Interviewer: The target is a bacterial mannose-6-phosphate isomerase type II C-terminal domain-containing protein, with this sequence: MEKEMEKDVRPWGNFVVLGSFISSDGTQVVIKKITVNPGARLSLQSHQKRAENWVRVAGRGLAEVDGREVILKEGQSVFVPVGIKHRLTNTSSKEELVIIEVATGDFDESDIERFADDYGRLD

The starting nanobody, numbered sequentially along its chain, is: QVQLVESGGGLVQAGGSLRLSCAASGSTFNIFLMGWYRQAPGKQRDFLAVITRKGVIDYADSVKGRFTISRDNAKNTAYLQMNSLKVEDTAVYYCAALDRRRNKLDYWGQGTQVTVSS

Co-folded model of the target and the binder:
Amino acid sequence: MEKEMEKDVRPWGNFVVLGSFISSDGTQVVIKKITVNPGARLSLQSHQKRAENWVRVAGRGLAEVDGREVILKEGQSVFVPVGIKHRLTNTSSKEELVIIEVATGDFDESDIERFADDYGRLD
Amino acid sequence: QVQLVESGGGLVQAGGSLRLSCAASGSTFNIFLMGWYRQAPGKQRDFLAVITRKGVIDYADSVKGRFTISRDNAKNTAYLQMNSLKVEDTAVYYCAALDRRRNKLDYWGQGTQVTVSS
Repeated sequence: MEKEMEKDVRPWGNFVVLGSFISSDGTQVVIKKITVNPGARLSLQSHQKRAENWVRVAGRGLAEVDGREVILKEGQSVFVPVGIKHRLTNTSSKEELVIIEVATGDFDESDIERFADDYGRLD
Repeated sequence: QVQLVESGGGLVQAGGSLRLSCAASGSTFNIFLMGWYRQAPGKQRDFLAVITRKGVIDYADSVKGRFTISRDNAKNTAYLQMNSLKVEDTAVYYCAALDRRRNKLDYWGQGTQVTVSS
């Protein structure tokens, strides 16, 4: 049974920071559980100081990374390099999409540039 | 605005085939993804297949190998070829579209009934 951590609620769903640490090369690592509501997607965004790896752990979805369209498959990861436009979409009409994100670099939640967003959050 | 119109539904015997079409009209330049969903009586609307403009495809496990999604970008039309139909495939089939500028599946057709008789 998963222990519920404090959620950071967004229009598309929520995320929970599960933990962080400093790797042996001095890089900050931040681990998030991202939950995307049925039929929703995140803004198209980029980060200037961090890269991300995504692993789907539940549901069904699609990742956009640098204009490439990748179906989220169990057991596979999707890499998002620093500075690259990316977006997660939940293609299910009834189930949550759950992603584990491992972010590496210089992590700051304000390090975000949004390029498309139905939730009115464009710069 | 995008409007979606499904066609090709009807009554078919088990083991048979149907081909559904979904024609998109209106401001269709920005359609990124089209998909097929179905809702059986008393059930929630369920995912079947999606296809992006670049041809990337995903299927629900329950229909993989029997159903084939395709699209004609010039006609802004998606198709669902349904083979080896079973009684449990009986449902209203809905087309949906995701616009590049939208963050939610907001465009839905009115649905087309597919009834599979034994």

Designer: Every structure here is computed, and every effect comes from a model's assessment of the interface rather than from a measurement.

Interviewer: What does F32Y, in the binder's CDR1, do?

Designer: It makes a poorer predicted binder. F32 rests against the target's L62, E64 and E69. Tyrosine adds only a hydroxyl, which may fit badly there, but the variant has no reliable pose to confirm that.

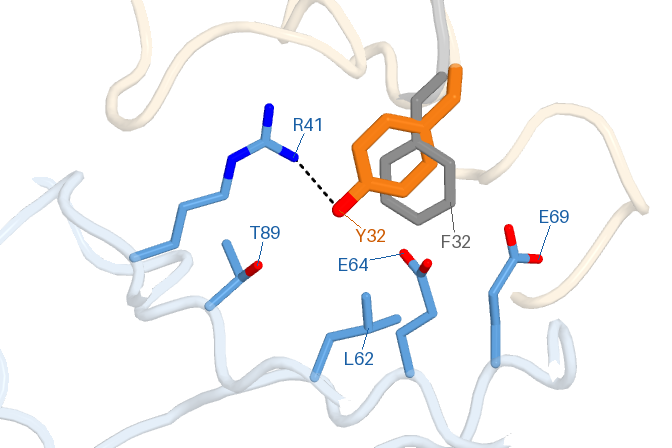
F32Y near target R41, L62, E64, E69 and T89, with the old side chain gray, the new one orange and target residues blue. Only one of the repeated predictions is pictured each time, with dashes for its possible hydrogen bonds; some don't hold up in repeat predictions, and the text doesn't count them.

Interviewer: And L98F, in CDR3?

Designer: Predicted binding is essentially unchanged. Leucine lies against target R41, whereas phenylalanine lies against T89, and binder N103 loses a backbone hydrogen bond to target Y119. It looks like an even trade, and the starting design remains the incumbent.

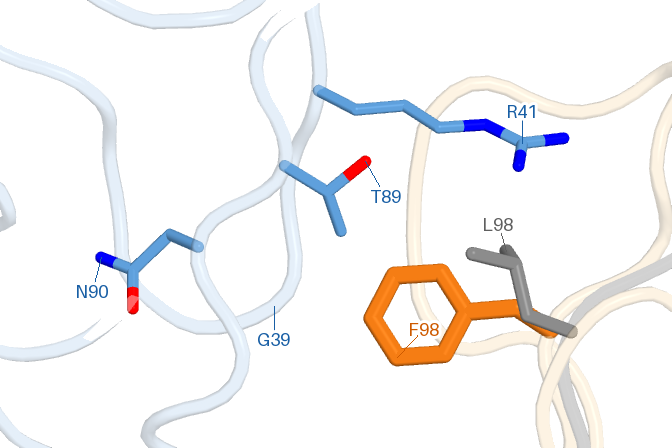
L98F with target G39, R41, T89 and N90.

Interviewer: What about D99E with N103D, both in CDR3?

Designer: The pair is expected to hurt. Binder D99 hydrogen-bonds to target R41 through its backbone, while N103 contacts R41, D117, D118 and Y119. An aspartate at 103 would put negative charge beside two target aspartates, a plausible cost. The model cannot place this variant with confidence, though, and either replacement could be responsible.

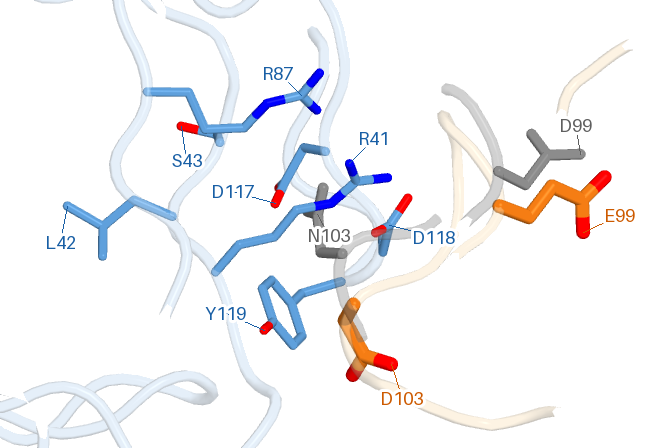
N103D and D99E with target R41, D117, D118 and Y119.

Interviewer: How does N103L fare alongside its neighbor K104H?

Designer: Predicted binding is weaker. Leucine cannot make the side-chain hydrogen bond that N103 offers target D117, while binder K104 only grazes G39, A40, R41 and D118. That makes the lost asparagine a suspect, but the pose is uncertain and the two effects are inseparable.

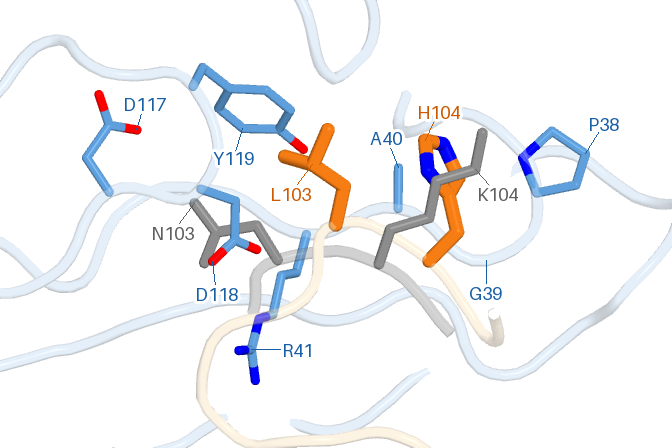
N103L and K104H with target G39, A40, R41, D117, D118 and Y119.

Interviewer: Suppose L98F is combined with R100E in the same loop.

Designer: That is a far better predicted binder, and it becomes the incumbent. F98 now lies against target G39, R41 and T89, and binder L105 also settles against G39. Position 100 keeps its backbone hydrogen bond to R41.

Since L98F alone is neutral, R100E makes the difference in this background. Swapping positive for negative charge near target R41 and R87 probably helps, despite the nearby acidic E64.

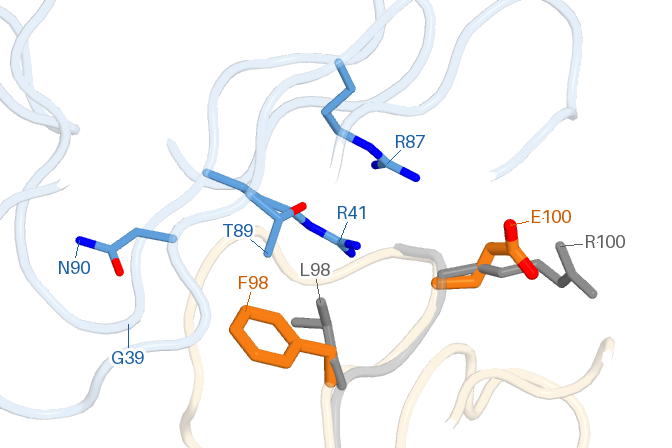
L98F and R100E with target G39, R41, R87 and T89.

Interviewer: From that incumbent, what happens with K54D in CDR2 and L105H in CDR3?

Designer: They are predicted to diminish binding sharply, leaving no dependable pose. Binder K54 hydrogen-bonds to the backbone of target G67 and touches E69, which might repel an aspartate. L105 sits against target G39 and shares a backbone hydrogen bond with it, an arrangement histidine might disturb. Neither can be singled out.

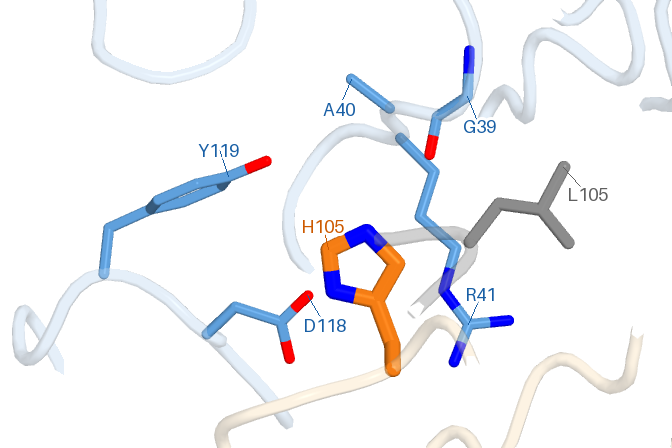
L105H with target G39, A40, R41, D118 and Y119, the variant laid onto the earlier design's pose.

Interviewer: And F98Q together with N103M?

Designer: This is computed to be highly unfavorable. The binder gives up both the ring against target G39, R41 and T89 and the small amide that hydrogen-bonds to R41. Either loss could matter, and no trustworthy pose emerges to show which.

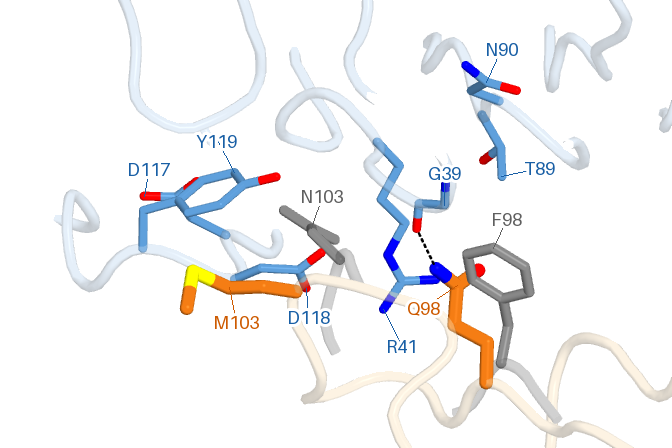
N103M and F98Q with target G39, R41, T89, D118 and Y119.

Interviewer: What comes of D99S with E100P?

Designer: The variant is a poorer predicted binder. Both original residues make backbone hydrogen bonds to target R41, and neither replacement holds a steady contact. Binder R102 also loses its bond to R41, while F32 and D46 lose packing against target E69 and K94. Removing two negative charges and stiffening the backbone with proline may together unsettle CDR3.

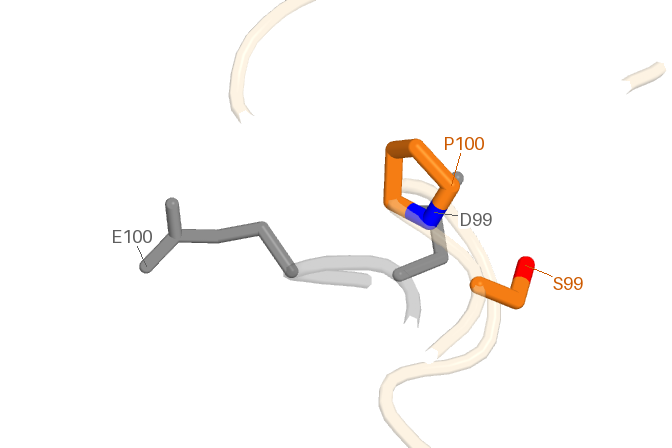
E100P and D99S, with the old binder laid onto the new pose and no target residue close enough to draw.

Interviewer: How about L33P in CDR1 with Y59L in CDR2?

Designer: Predicted binding is much weaker, and the placement is unreliable. Binder L33 only brushes target L62 and T91, and Y59 bonds to R60 through its backbone. Those modest contacts hardly explain the drop. Proline might distort the end of CDR1, but this pair cannot establish that.

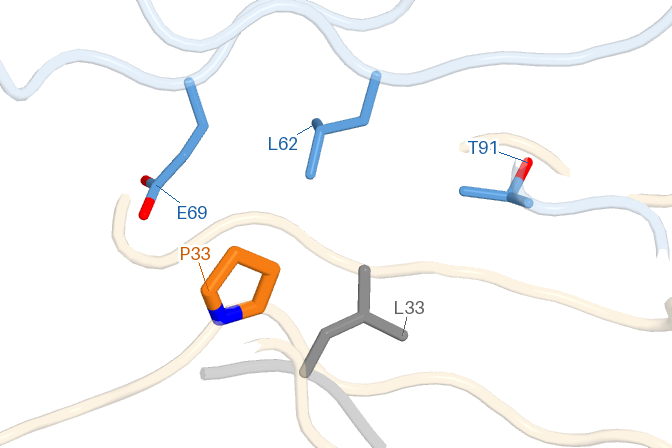
L33P with target L62, E69 and T91.

Interviewer: What does Y59V do by itself?

Designer: It leaves predicted binding about level, so the incumbent keeps Y59. The backbone hydrogen bond to target R60 fades to a glancing contact, which suggests that neither that bond nor the tyrosine ring contributes much.

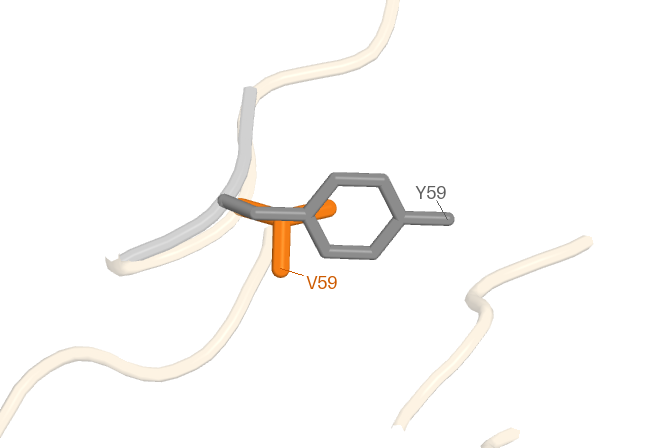
Y59V, with no target residue close enough to draw.

Interviewer: And F98Y?

Designer: It is expected to hurt a great deal. Tyrosine gains hydrogen bonds to the backbones of target G39 and N90 and still lies against G39 and T89. However, it no longer packs against R41, nor does binder N103, and D46 loses packing against target K94. Accommodating the hydroxyl may shift CDR3 at a cost the new bonds cannot repay.

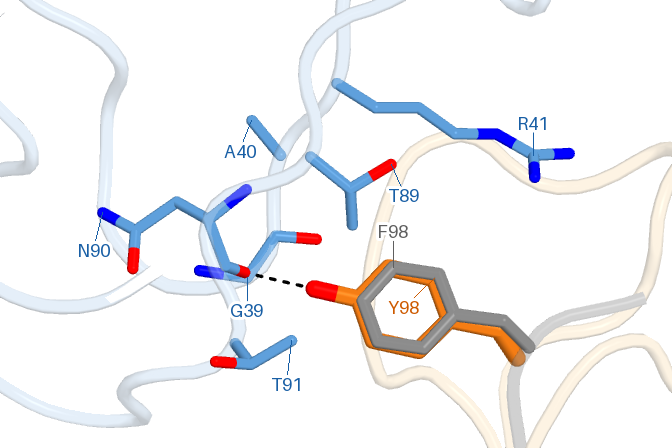
F98Y with target G39, R41, T89 and N90.

Interviewer: What if the replacement is E100M?

Designer: That gives a far poorer predicted binder, with no credible pose. The glutamate's hydrogen bond to target R41 uses its backbone, which methionine also has. So I infer that the charge is what counts near R41 and R87, consistent with the gain from R100E.

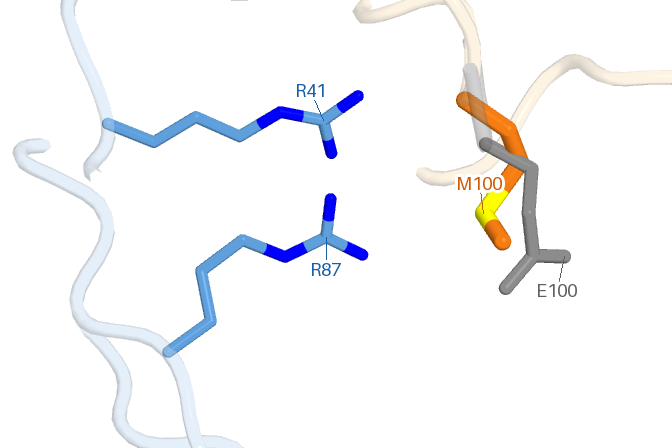
E100M with target R41 and R87.

Interviewer: How does K54H fare alone?

Designer: It is predicted to boost binding and becomes the incumbent. Binder position 54 trades its hydrogen bond to the backbone of target G67 for one to E69, while still packing against that glutamate. A compact, less flexible donor may suit E69 better than a long lysine.

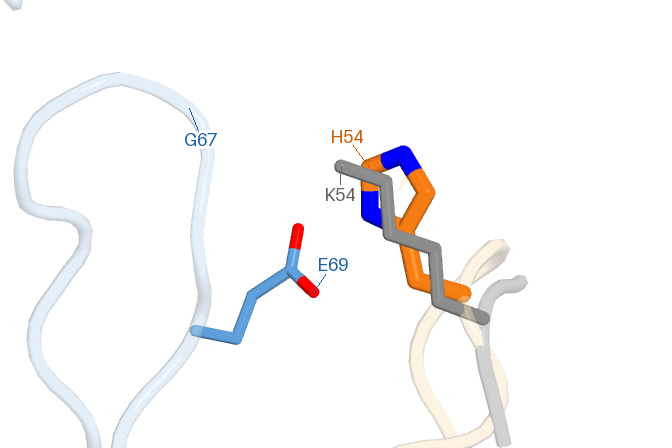
K54H with target G67 and E69.

Interviewer: And F98Q on its own, in that background?

Designer: Predicted binding is far weaker. Glutamine touches target R41 but loses G39 and T89, and binder E100 loses its backbone hydrogen bonds to R41 and R87. With the tyrosine result, this suggests that position 98 needs a nonpolar side chain to hold the loop in place.

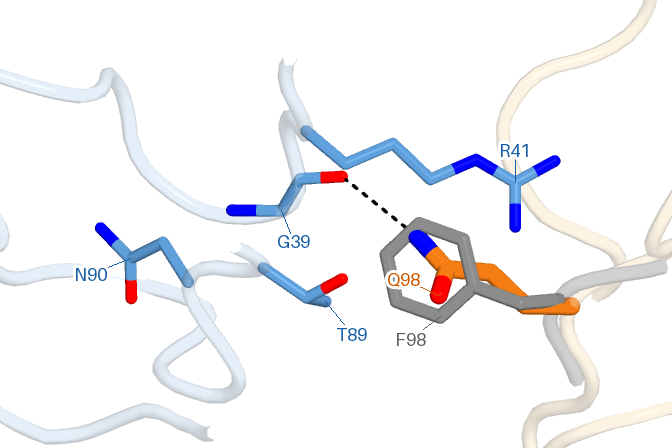
F98Q with target G39, R41, T89 and N90.

Interviewer: What about F32D in CDR1 with K104R in CDR3?

Designer: The pair is computed to be favorable and takes over as the incumbent. Binder position 32 exchanges packing against target L62, E64 and E69 for salt bridges to R41 and R87. At 104, a light touch on G39 and A40 gives way to a hydrogen bond to the backbone of target P11 and packing against Y119.

Binder N103 also gains a hydrogen bond to R41, although E100 loses its own and F98 leaves G39. Both replacements make plausible new contacts, so neither gets sole credit.

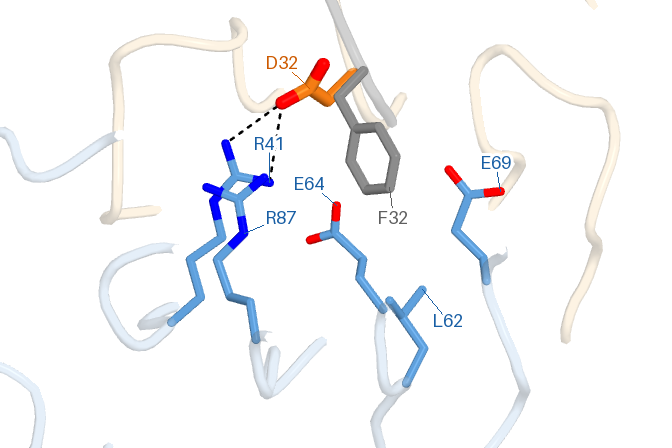
F32D with target R41, L62, E64, E69 and R87.

Interviewer: Which design comes out best overall?

Designer: That one, a far better predicted binder than the start, with a confidently modelled interface. It carries F32D, K54H, L98F, R100E and K104R: QVQLVESGGGLVQAGGSLRLSCAASGSTFNIDLMGWYRQAPGKQRDFLAVITRHGVIDYADSVKGRFTISRDNAKNTAYLQMNSLKVEDTAVYYCAAFDERRNRLDYWGQGTQVTVSS

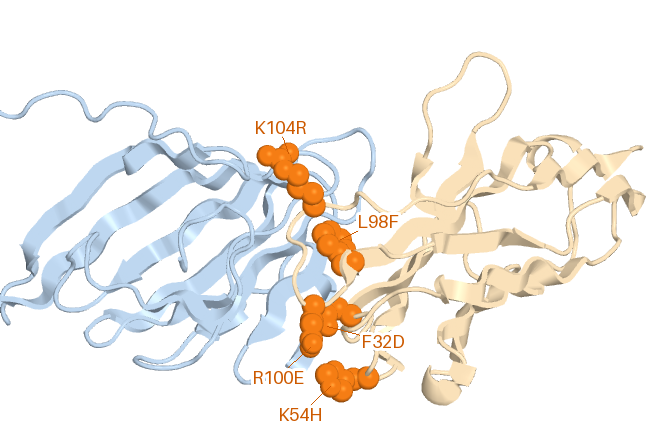
The whole final complex, with the target pale blue, the binder pale orange and side chains that differ from the start as orange spheres.

Interviewer: So what does this target want from a binder?

Designer: The predictions favor a CDR3 gathered around target R41. That means phenylalanine at binder position 98 against R41 and T89, glutamate at 100, and N103 hydrogen-bonding to R41 and the stretch from A116 to Y119, though N103 is only ever replaced in pairs. They also favor aspartate at 32, facing target R41 and R87, together with arginine at 104, and a histidine donor at 54 for target E69.

The binder's salt bridges from D46, D58 and R102 to target K94, R60 and D118 persist from the start, as do the contacts of Y37 and F47 with T91, but their importance is untested. Position 59 tolerates valine.

The predictions argue against tyrosine at 32, tyrosine or glutamine at 98, and losing the negative charge at 100. More tentatively, they discourage proline at 33 or 100 and acidic side chains at 54 or 103, next to the target's own acids.